# Fitting a nanobody to a helix and strand edge of a bacterial cytidylyltransferase

The site on bacterial 2-C-methyl-D-erythritol 4-phosphate cytidylyltransferase poses a mixed chemical problem. Nonpolar side chains lie among glutamates and arginines, next to a stretch of accessible backbone. A binder that covers such a surface displaces water, which is favorable over carbon but costly for any polar group left without a partner.

Target sequence: MSTSPEVPMSKVTVLIPAAGMGRRMGKAVAKQFLPLGDKPMLAHTLLAFQRTSEIDEIIPILSREDMEGCLRDIIEQYHITKVRTLVVGGKERQDSVMNGLQKLEKDASVVLVHDGVRPFVTPDMIRESIEPARKGECIAVGVPLKDTVKEVDDKQLVRHTLERSRLWAIQTPQAFPVKILKRAYEESYKHHVYGTDDATLVERAGGTVRVIMGSYENIKITTPEDLILAEEILKRR

Starting nanobody (VHH) sequence: QLQLVESGGGLVQAGGSMRLSCAASRNIRYSNMGWHRQAPGKQRELVAKIFLRSTDYADSVKGRFTISRDNTKNTVYLQMNSLKVEDTAVYYCAADVISEGETYWGQGTQVTVSS

Predicted starting complex, target first:
């Protein structure tokens, strides 16, 4: 009769890219540090992960000039104890995530990547992405598209209408076995492949990604209009 | 540049206690501070680390060692209780200054636990 040894619990780490959003803001404060309600936008994002028991470590990825302010005004101020290091960002989002991957602890087995300017992620979304990733799946959170989508050419003439029932808007978090995501990133630099999200890199490395339900309120805040909407979402919570 | 100076090492009998100190030449509030040790013929290993209010310990010292810091003195401490002969090592203070991306090391202090 076989007896299996107890498998040691492995860590789940989230990487929070937040360097590229603030790199060029003219005179404005970097987007992730703008107030949303009574705290900085990034604080809402980090607190969502801090409050999710399945997350063991949070690694924010920031421009060097933003690190001390983030430590003082967000991490210390809001008691975000799962942050035990910060990582300096790279030129592009993909480079920033690569830098974060290189800082993962050896016992991290699942990694999530989540945009710093998506403050409305919920513990349920986070938890639901983690569980399949523990089983070896690659997961992206998303929502079905509501608008009709057209493919257009360089003259903006419609080529065809895409079948909306098969289309999803992809969000974060995205969750992966660490080894799979690291391999996908290694392959991407080897072949000079750049993607807009982490799931794309896994797909191009031959992996399969499954989409799970997110929320239409899990918006990425990139414009002043997005911030107006975000304030309204916050009021309803 | 950050200078780290360890003190407090020496000879102690098994079962005894000892406190190590690490004085930093400048502010360490937002640094990941740690103690590492290297026994003869062994690789250097992490013993304890502290960042803001969060601490972490190697399994071999958990419950016996306590890391703490005094930011007004720019000093990190390692309180070592119930010492064992296998705790004998050179103990090094390390500072990971996150905003710089640099890690600094002290010169080490010898701890010898006799039976």
């Amino acid at each position: 009769m076989s007896t299996s040894p107890e498998v040691p619990m492995s860590k789940v780490t989230v990487l929070i890219p937040a360097a590229g959003m603030g790199r060029r803001m003219g005179k404005a404060v970097a987007k992730q540090f703008l107030p949303l309600g009574d705290k900085p936008m990034l604080a809402h994002t980090l607190l969502a992960f801090q409050r999710t028991s399945e997350i063991d470590e949070i690694i924010p990825i920031l421009s060097r000039e933003d690190m001390e302010g983030c430590l003082r005004d967000i991490i210390e101020q809001y008691h975000i104890t799962k942050v035990r290091t910060l990582v300096v960002g790279g030129k592009e989002r993909q480079d920033s995530v690569m830098n974060g991957l290189q800082k993962l602890e050896k016992d991290a087995s699942v990694v999530l990547v989540h945009d710093g300017v998506r403050p409305f992620v919920t513990p349920d979304m986070i938890r639901e992405s983690i569980e399949p990733a523990r089983k070896g799946e690659c997961i992206a959170v998303g929502v079905p598209l509501k608008d009709t989508v057209k493919e257009v050419d360089d003259k903006q003439l419609v080529r065809h209408t895409l079948e909306r029932s098969r289309l999803w808007a992809i969000q974060t978090p995205q969750a992966f076995p660490v080894k799979i995501l690291k391999r996908a990133y290694e392959e991407s630099y080897k072949h000079h492949v750049y993607g807009t999200d982490d799931a794309t890199l896994v797909e191009r490395a031959g992996g399969t990604v499954r989409v799970i339900m997110g929320s239409y309120e899990n918006i990425k805040i990139t414009t002043p209009e997005d911030l107006i909407l975000a304030e309204e979402i916050l009021k309803r919570r | 540049q950050l200078q780290l100076v360890e003190s407090g090492g020496g000879l102690v009998q098994a079962g005894g206690s000892m406190r190590l100190s690490c004085a930093a030449s400048r502010n360490i509030r937002y640094s990941n501070m740690g103690w590492h040790r290297q026994a003869p013929g062994k690789q250097r290993e992490l013993v304890a680390k502290i960042f803001l209010r969060s601490t972490d310990y190697a399994d071999s010292v958990k419950g016996r060692f306590t890391i703490s810091r005094d930011n007004t003195k720019n000093t990190v401490y390692l309180q070592m209780n119930s010492l064992k002969v296998e705790d004998t090592a050179v103990y090094y203070c390390a500072a990971d200054v996150i905003s710089e991306g640099e890690t600094y090391w002290g010169q080490g202090t010898q701890v010898t636990v006799s039976s």

The structures here are predicted, and every effect on binding is judged from a structure prediction model's assessment of the interface, with nothing measured. Residues are numbered sequentially along each chain rather than by an antibody scheme. Each step makes one change to the best design so far and is compared with that design.

## CDR1 and CDR2 along the target helix

The first step, R29N in CDR1, makes the design far less likely to bind, by the model. The binder's Arg29 forms a salt bridge with target Glu76, whereas with Asn29 the model cannot place the nanobody with confidence. Asparagine is shorter and neutral, so the position probably needs arginine's reach, its charge or both. Arg29 stays.

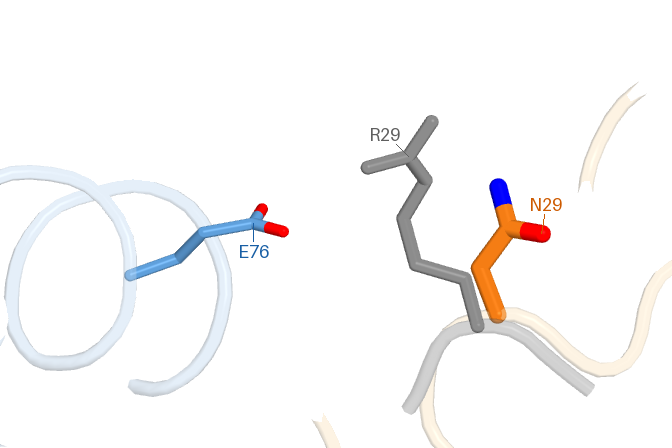
R29N is shown beside Glu76, with the old side chain in gray, the new one in orange and the target residue in blue. The close-ups each come from a single predicted structure, whose polar contacts are dashed; some don't hold up in repeat predictions, and the text doesn't count them.

With F51L in CDR2, the model rates binding as more likely. Phe51 rests against target Leu71, Val83 and Arg84, and the smaller leucine keeps Leu71 and Arg84. Nearby, binder Leu52 now reaches target Leu71, and binder Ser54 gains a hydrogen bond to the backbone of target Val83. Removing the ring may let the loop settle better, even though binder Ser99 loses a backbone hydrogen bond to target Arg64 and binder Asp56 approaches the like-charged target Glu105. Leu51 is carried forward.

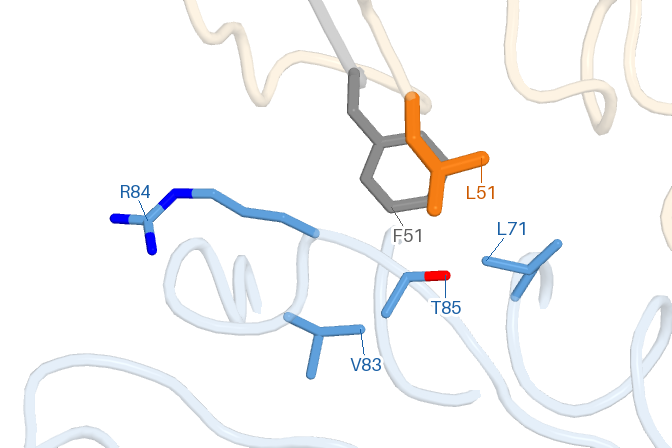
F51L is shown with target Leu71, Val83, Arg84 and Thr85.

L51I, at the same position, lowers the predicted likelihood of binding. Isoleucine touches target Leu71 and Arg84 just as leucine does, and binder Arg53 even gains a hydrogen bond to target His79. The contacts do not explain this result, and Leu51 is kept.

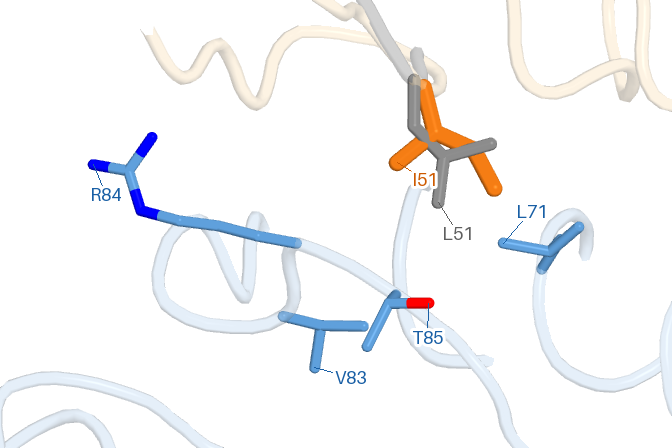
L51I is shown among target Leu71, Val83, Arg84 and Thr85.

Next door in CDR2, L52I gives a design that the model finds less likely to bind. Leu52 lies across target Leu71, Ile75 and Glu76, but Ile52 retains only Leu71, and the nanobody shifts. Binder Asn32 and Arg53 pick up contacts, while binder Tyr30 loses target Arg72 and its hydrogen bond to Glu76, and binder Leu51 leaves target Leu71. Isoleucine branches closer to the backbone, which may be enough to unseat its neighbors. Leu52 remains.

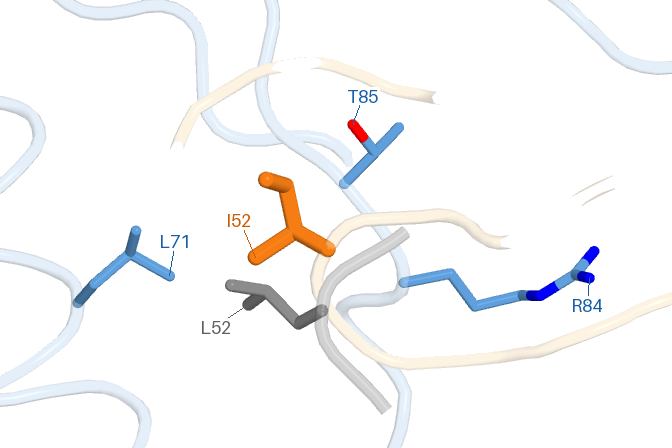
L52I is shown with target Leu71, Arg84 and Thr85, with the old binder laid onto the new pose.

## The loops around target Leu71

In CDR3, I98F makes binding more likely, by the model. Ile98 contacts target Met67 and Leu86, and its backbone hydrogen-bonds to target Arg64. Phenylalanine preserves all of this and extends to target Leu71 and Thr85, so the broader ring appears to cover this largely nonpolar patch more fully. Phe98 joins Leu51 in the best design so far.

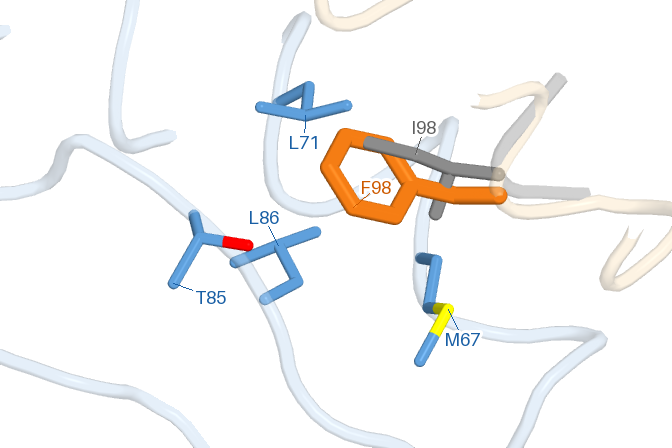
I98F is shown with target Met67, Leu71, Thr85 and Leu86.

L51A in CDR2 leaves the nanobody much less likely to bind in the model's judgment. Leu51 sits against target Leu71, Arg84 and Thr85, and the alanine variant has no reliable predicted placement. A methyl group presumably cannot fill the space. Since phenylalanine and isoleucine also trail leucine, both size and shape seem to matter, and Leu51 stays.

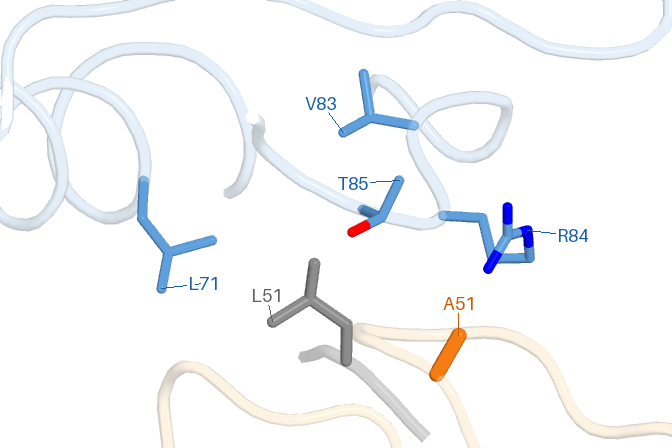
L51A is shown beside target Leu71, Val83, Arg84 and Thr85.

The predicted chance of binding drops sharply with Y30I in CDR1. Tyr30 lies along target Glu68, Leu71 and Arg72 and hydrogen-bonds to Glu76. Isoleucine keeps Glu68 and Leu71 but loses Arg72 and the hydrogen bond. Nonpolar character alone seems insufficient on this charged helix face, and the change is dropped.

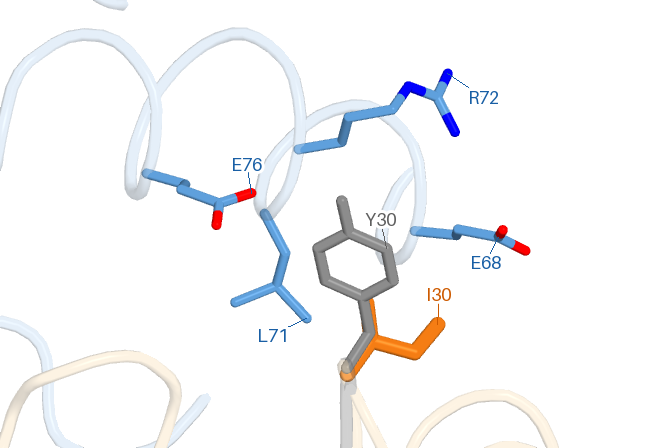
Y30I is shown with target Glu68, Leu71, Arg72 and Glu76.

## The flanks: target Ile80 to Val83, and Arg64

S54N in CDR2 yields a design that is more likely to bind, by the model. Ser54 touches target Thr81 and hydrogen-bonds to its backbone. Asn54 still touches Thr81 but bonds instead to the backbone of target Ile80 and Val83. An amide has separate donor and acceptor groups, which plausibly lets it bridge this loop. Elsewhere, binder Asp56 gains a salt bridge with target Arg84, binder Phe98 loses target Thr85, and the framework's Lys62 nears the like-charged target Lys11. Asn54 is carried forward.

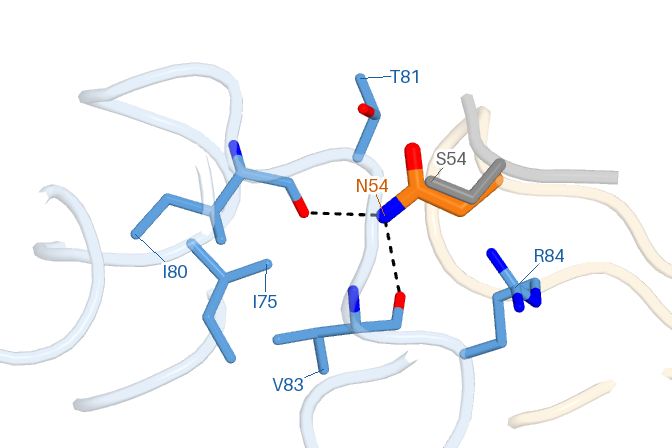
S54N is shown with target Ile75, Ile80, Thr81, Val83 and Arg84.

After S99Y in CDR3, the model considers binding less likely. Ser99 only grazes target Arg64 and Glu68, and the much larger tyrosine merely brushes Arg64. The ring gains no real packing, though the contacts give no clear reason for the decline. Ser99 is retained.

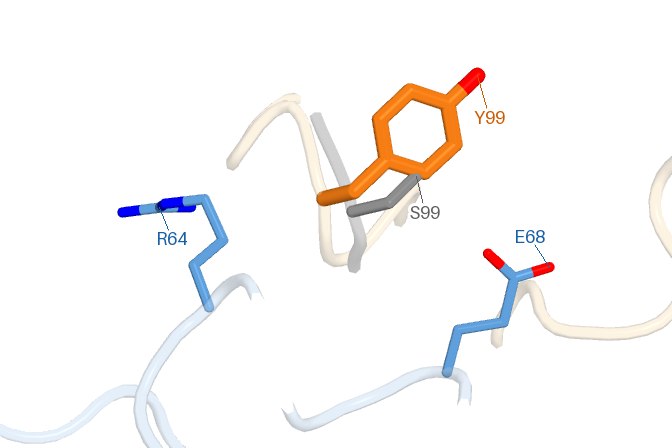
S99Y is shown near target Arg64 and Glu68.

Back in CDR2, N54F makes predicted binding far less likely. Phenylalanine leans on target Ile80 and Thr81, but its ring cannot form asparagine's hydrogen bonds to the backbone. Binder Leu51 also loses target Thr85. Like-charge pairings at binder Asp56 and Lys62 are relieved, yet neither that nor the new packing appears to compensate. Asn54 stays.

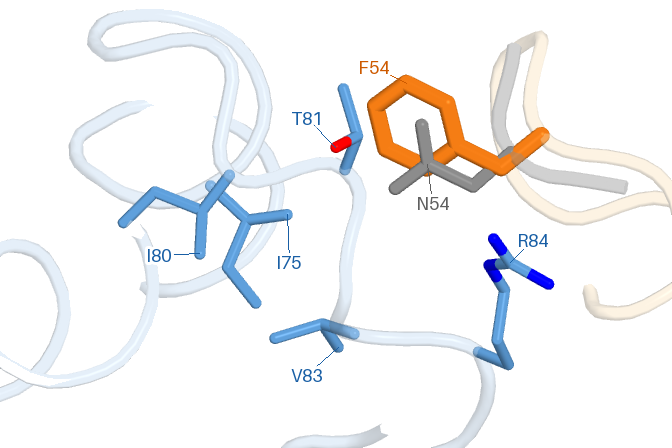
N54F is shown among target Ile75, Ile80, Thr81, Val83 and Arg84.

The N54K variant is also much less likely to bind, by the model. Lysine is polar, but it only skims target Thr81, Val83 and Arg84, and the backbone hydrogen bonds vanish. Binder Asn32 and Leu51 both lose their hold on target Arg84. A long chain that can only donate hydrogen bonds is probably a poor stand-in for a compact amide, so Asn54 is kept.

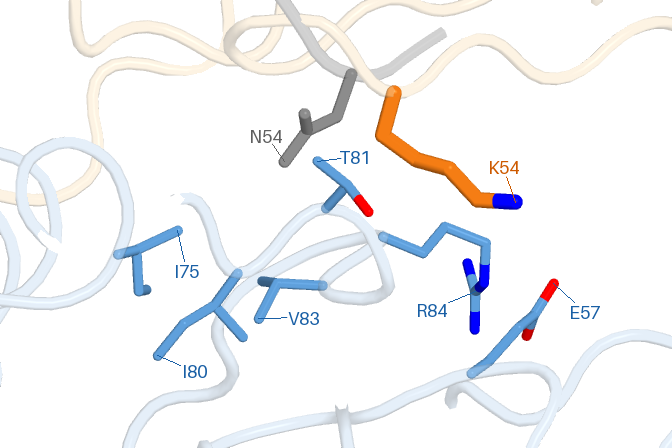
N54K is shown with target residues including Ile80, Thr81, Val83 and Arg84.

## Across the site, from target Met67 to Leu86

F98I returns CDR3 to its starting sequence, and the model rates the result less likely to bind. The backbone hydrogen bond to target Arg64 survives, as do the contacts with Met67 and Leu86, but target Leu71 is out of reach. The preference for phenylalanine therefore holds with either serine or asparagine at binder position 54, and Phe98 remains.

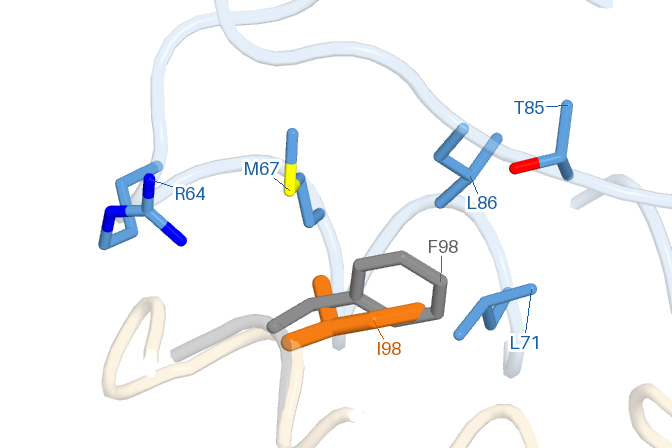
F98I is shown with target Arg64, Met67, Leu71, Thr85 and Leu86.

With Y30H in CDR1, binding becomes less likely in the prediction. Histidine's ring still covers target Glu68, Leu71 and Arg72, but it hydrogen-bonds to Glu68 instead of Glu76. The preserved packing may explain why it costs less than isoleucine does. Tyr30 stays.

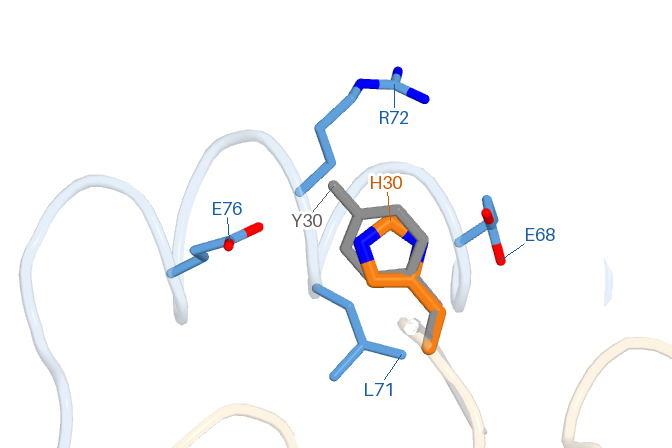
Y30H is shown beside target Glu68, Leu71, Arg72 and Glu76.

Y30Q greatly reduces the modelled likelihood of binding. Glutamine also hydrogen-bonds to target Glu68, but it gives up tyrosine's packing and its bond to Glu76, and binder Phe98 loses target Leu71. New salt bridges from binder Arg29, Lys49 and Asp56 to target Glu68, Glu57 and Lys11, respectively, do not rescue the design. The comparison with histidine suggests that a flat ring matters here, and Tyr30 is kept.

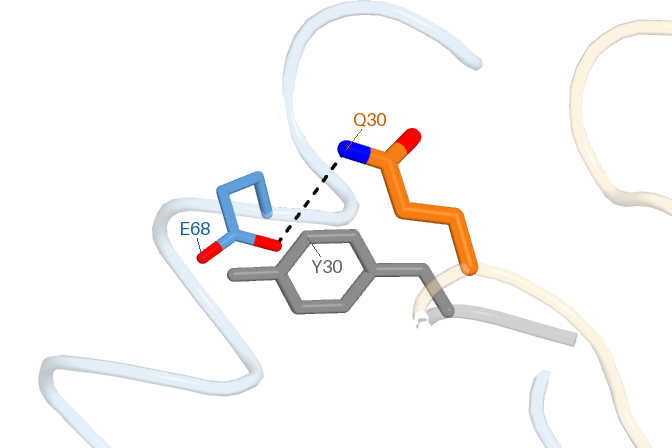
Y30Q is shown with target Glu68, with the old binder laid onto the new pose.

For N54Y in CDR2, the model finds binding far less likely. Tyrosine touches only target Thr81, and its hydroxyl replaces neither backbone hydrogen bond. As with phenylalanine, binder Leu51 loses target Thr85, and easing the like-charge pairings is not enough. A polar group apparently has to sit at the end of a short side chain to serve here. Asn54 remains.

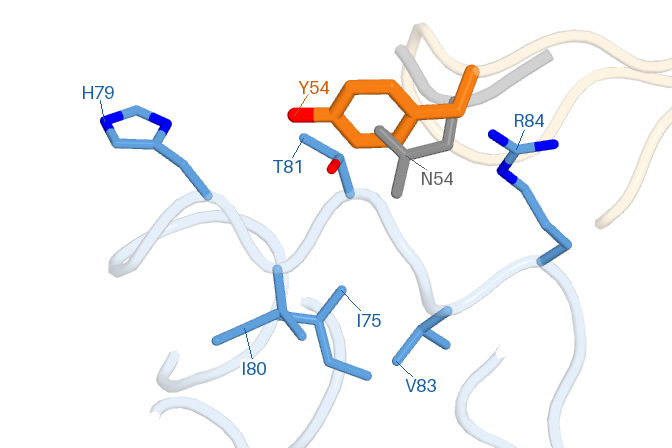
N54Y is shown with target residues including His79, Ile80, Thr81 and Val83.

F98E in CDR3 makes the design less likely to bind, by the model. Glutamate keeps the backbone hydrogen bond to target Arg64 and the contact with Met67, and it adds a salt bridge with target Lys103. It loses target Leu71 and Leu86, however, and the ion pair seems not to repay that lost nonpolar packing. Phe98 stays.

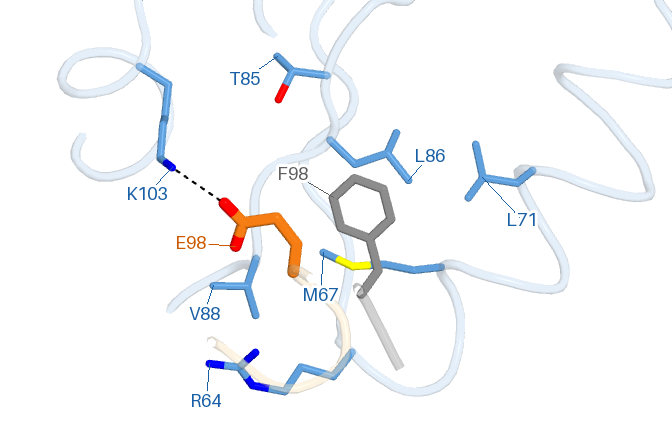
F98E is shown with target residues including Arg64, Met67, Leu71, Leu86 and Lys103.

## The interface as a whole

The best design overall carries F51L, S54N and I98F. By the model it is far more likely to bind than the starting nanobody, and its interface is predicted with confidence.

Final sequence: QLQLVESGGGLVQAGGSMRLSCAASRNIRYSNMGWHRQAPGKQRELVAKILLRNTDYADSVKGRFTISRDNTKNTVYLQMNSLKVEDTAVYYCAADVFSEGETYWGQGTQVTVSS

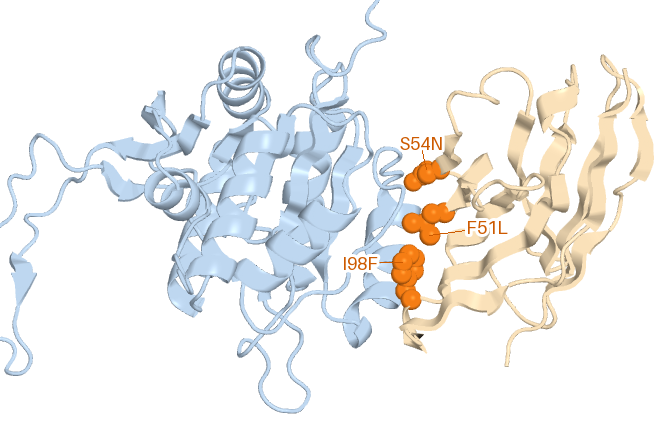
The whole final complex is shown with the target in pale blue, the binder in pale orange and the side chains that differ from the start as orange spheres.

The predictions favor a binder that surrounds target Leu71 from all three CDRs. Binder position 30 does best with tyrosine, an aromatic ring that can also hydrogen-bond to target Glu76. Position 98 does best with phenylalanine, which spans target Met67, Leu71 and Leu86. Leucine suits both position 51, between target Leu71 and Arg84, and position 52, against target Ile75 and Glu76.

Around this core, the predictions favor polar groups with a matching reach: Arg29 for target Glu76, and Asn54 for the backbone of target Ile80 and Val83. Binder Asn32 and Asp56 engage target Arg84, and binder Lys49 pairs with target Glu105, though no step tests these positions.

The changes to avoid most, by the model, are asparagine at binder position 29, loss of the ring at 30, alanine at 51, and a long or bulky side chain at 54. It also disfavors isoleucine in place of either leucine, tyrosine at 99, and salt bridges gained at the expense of packing around target Leu71.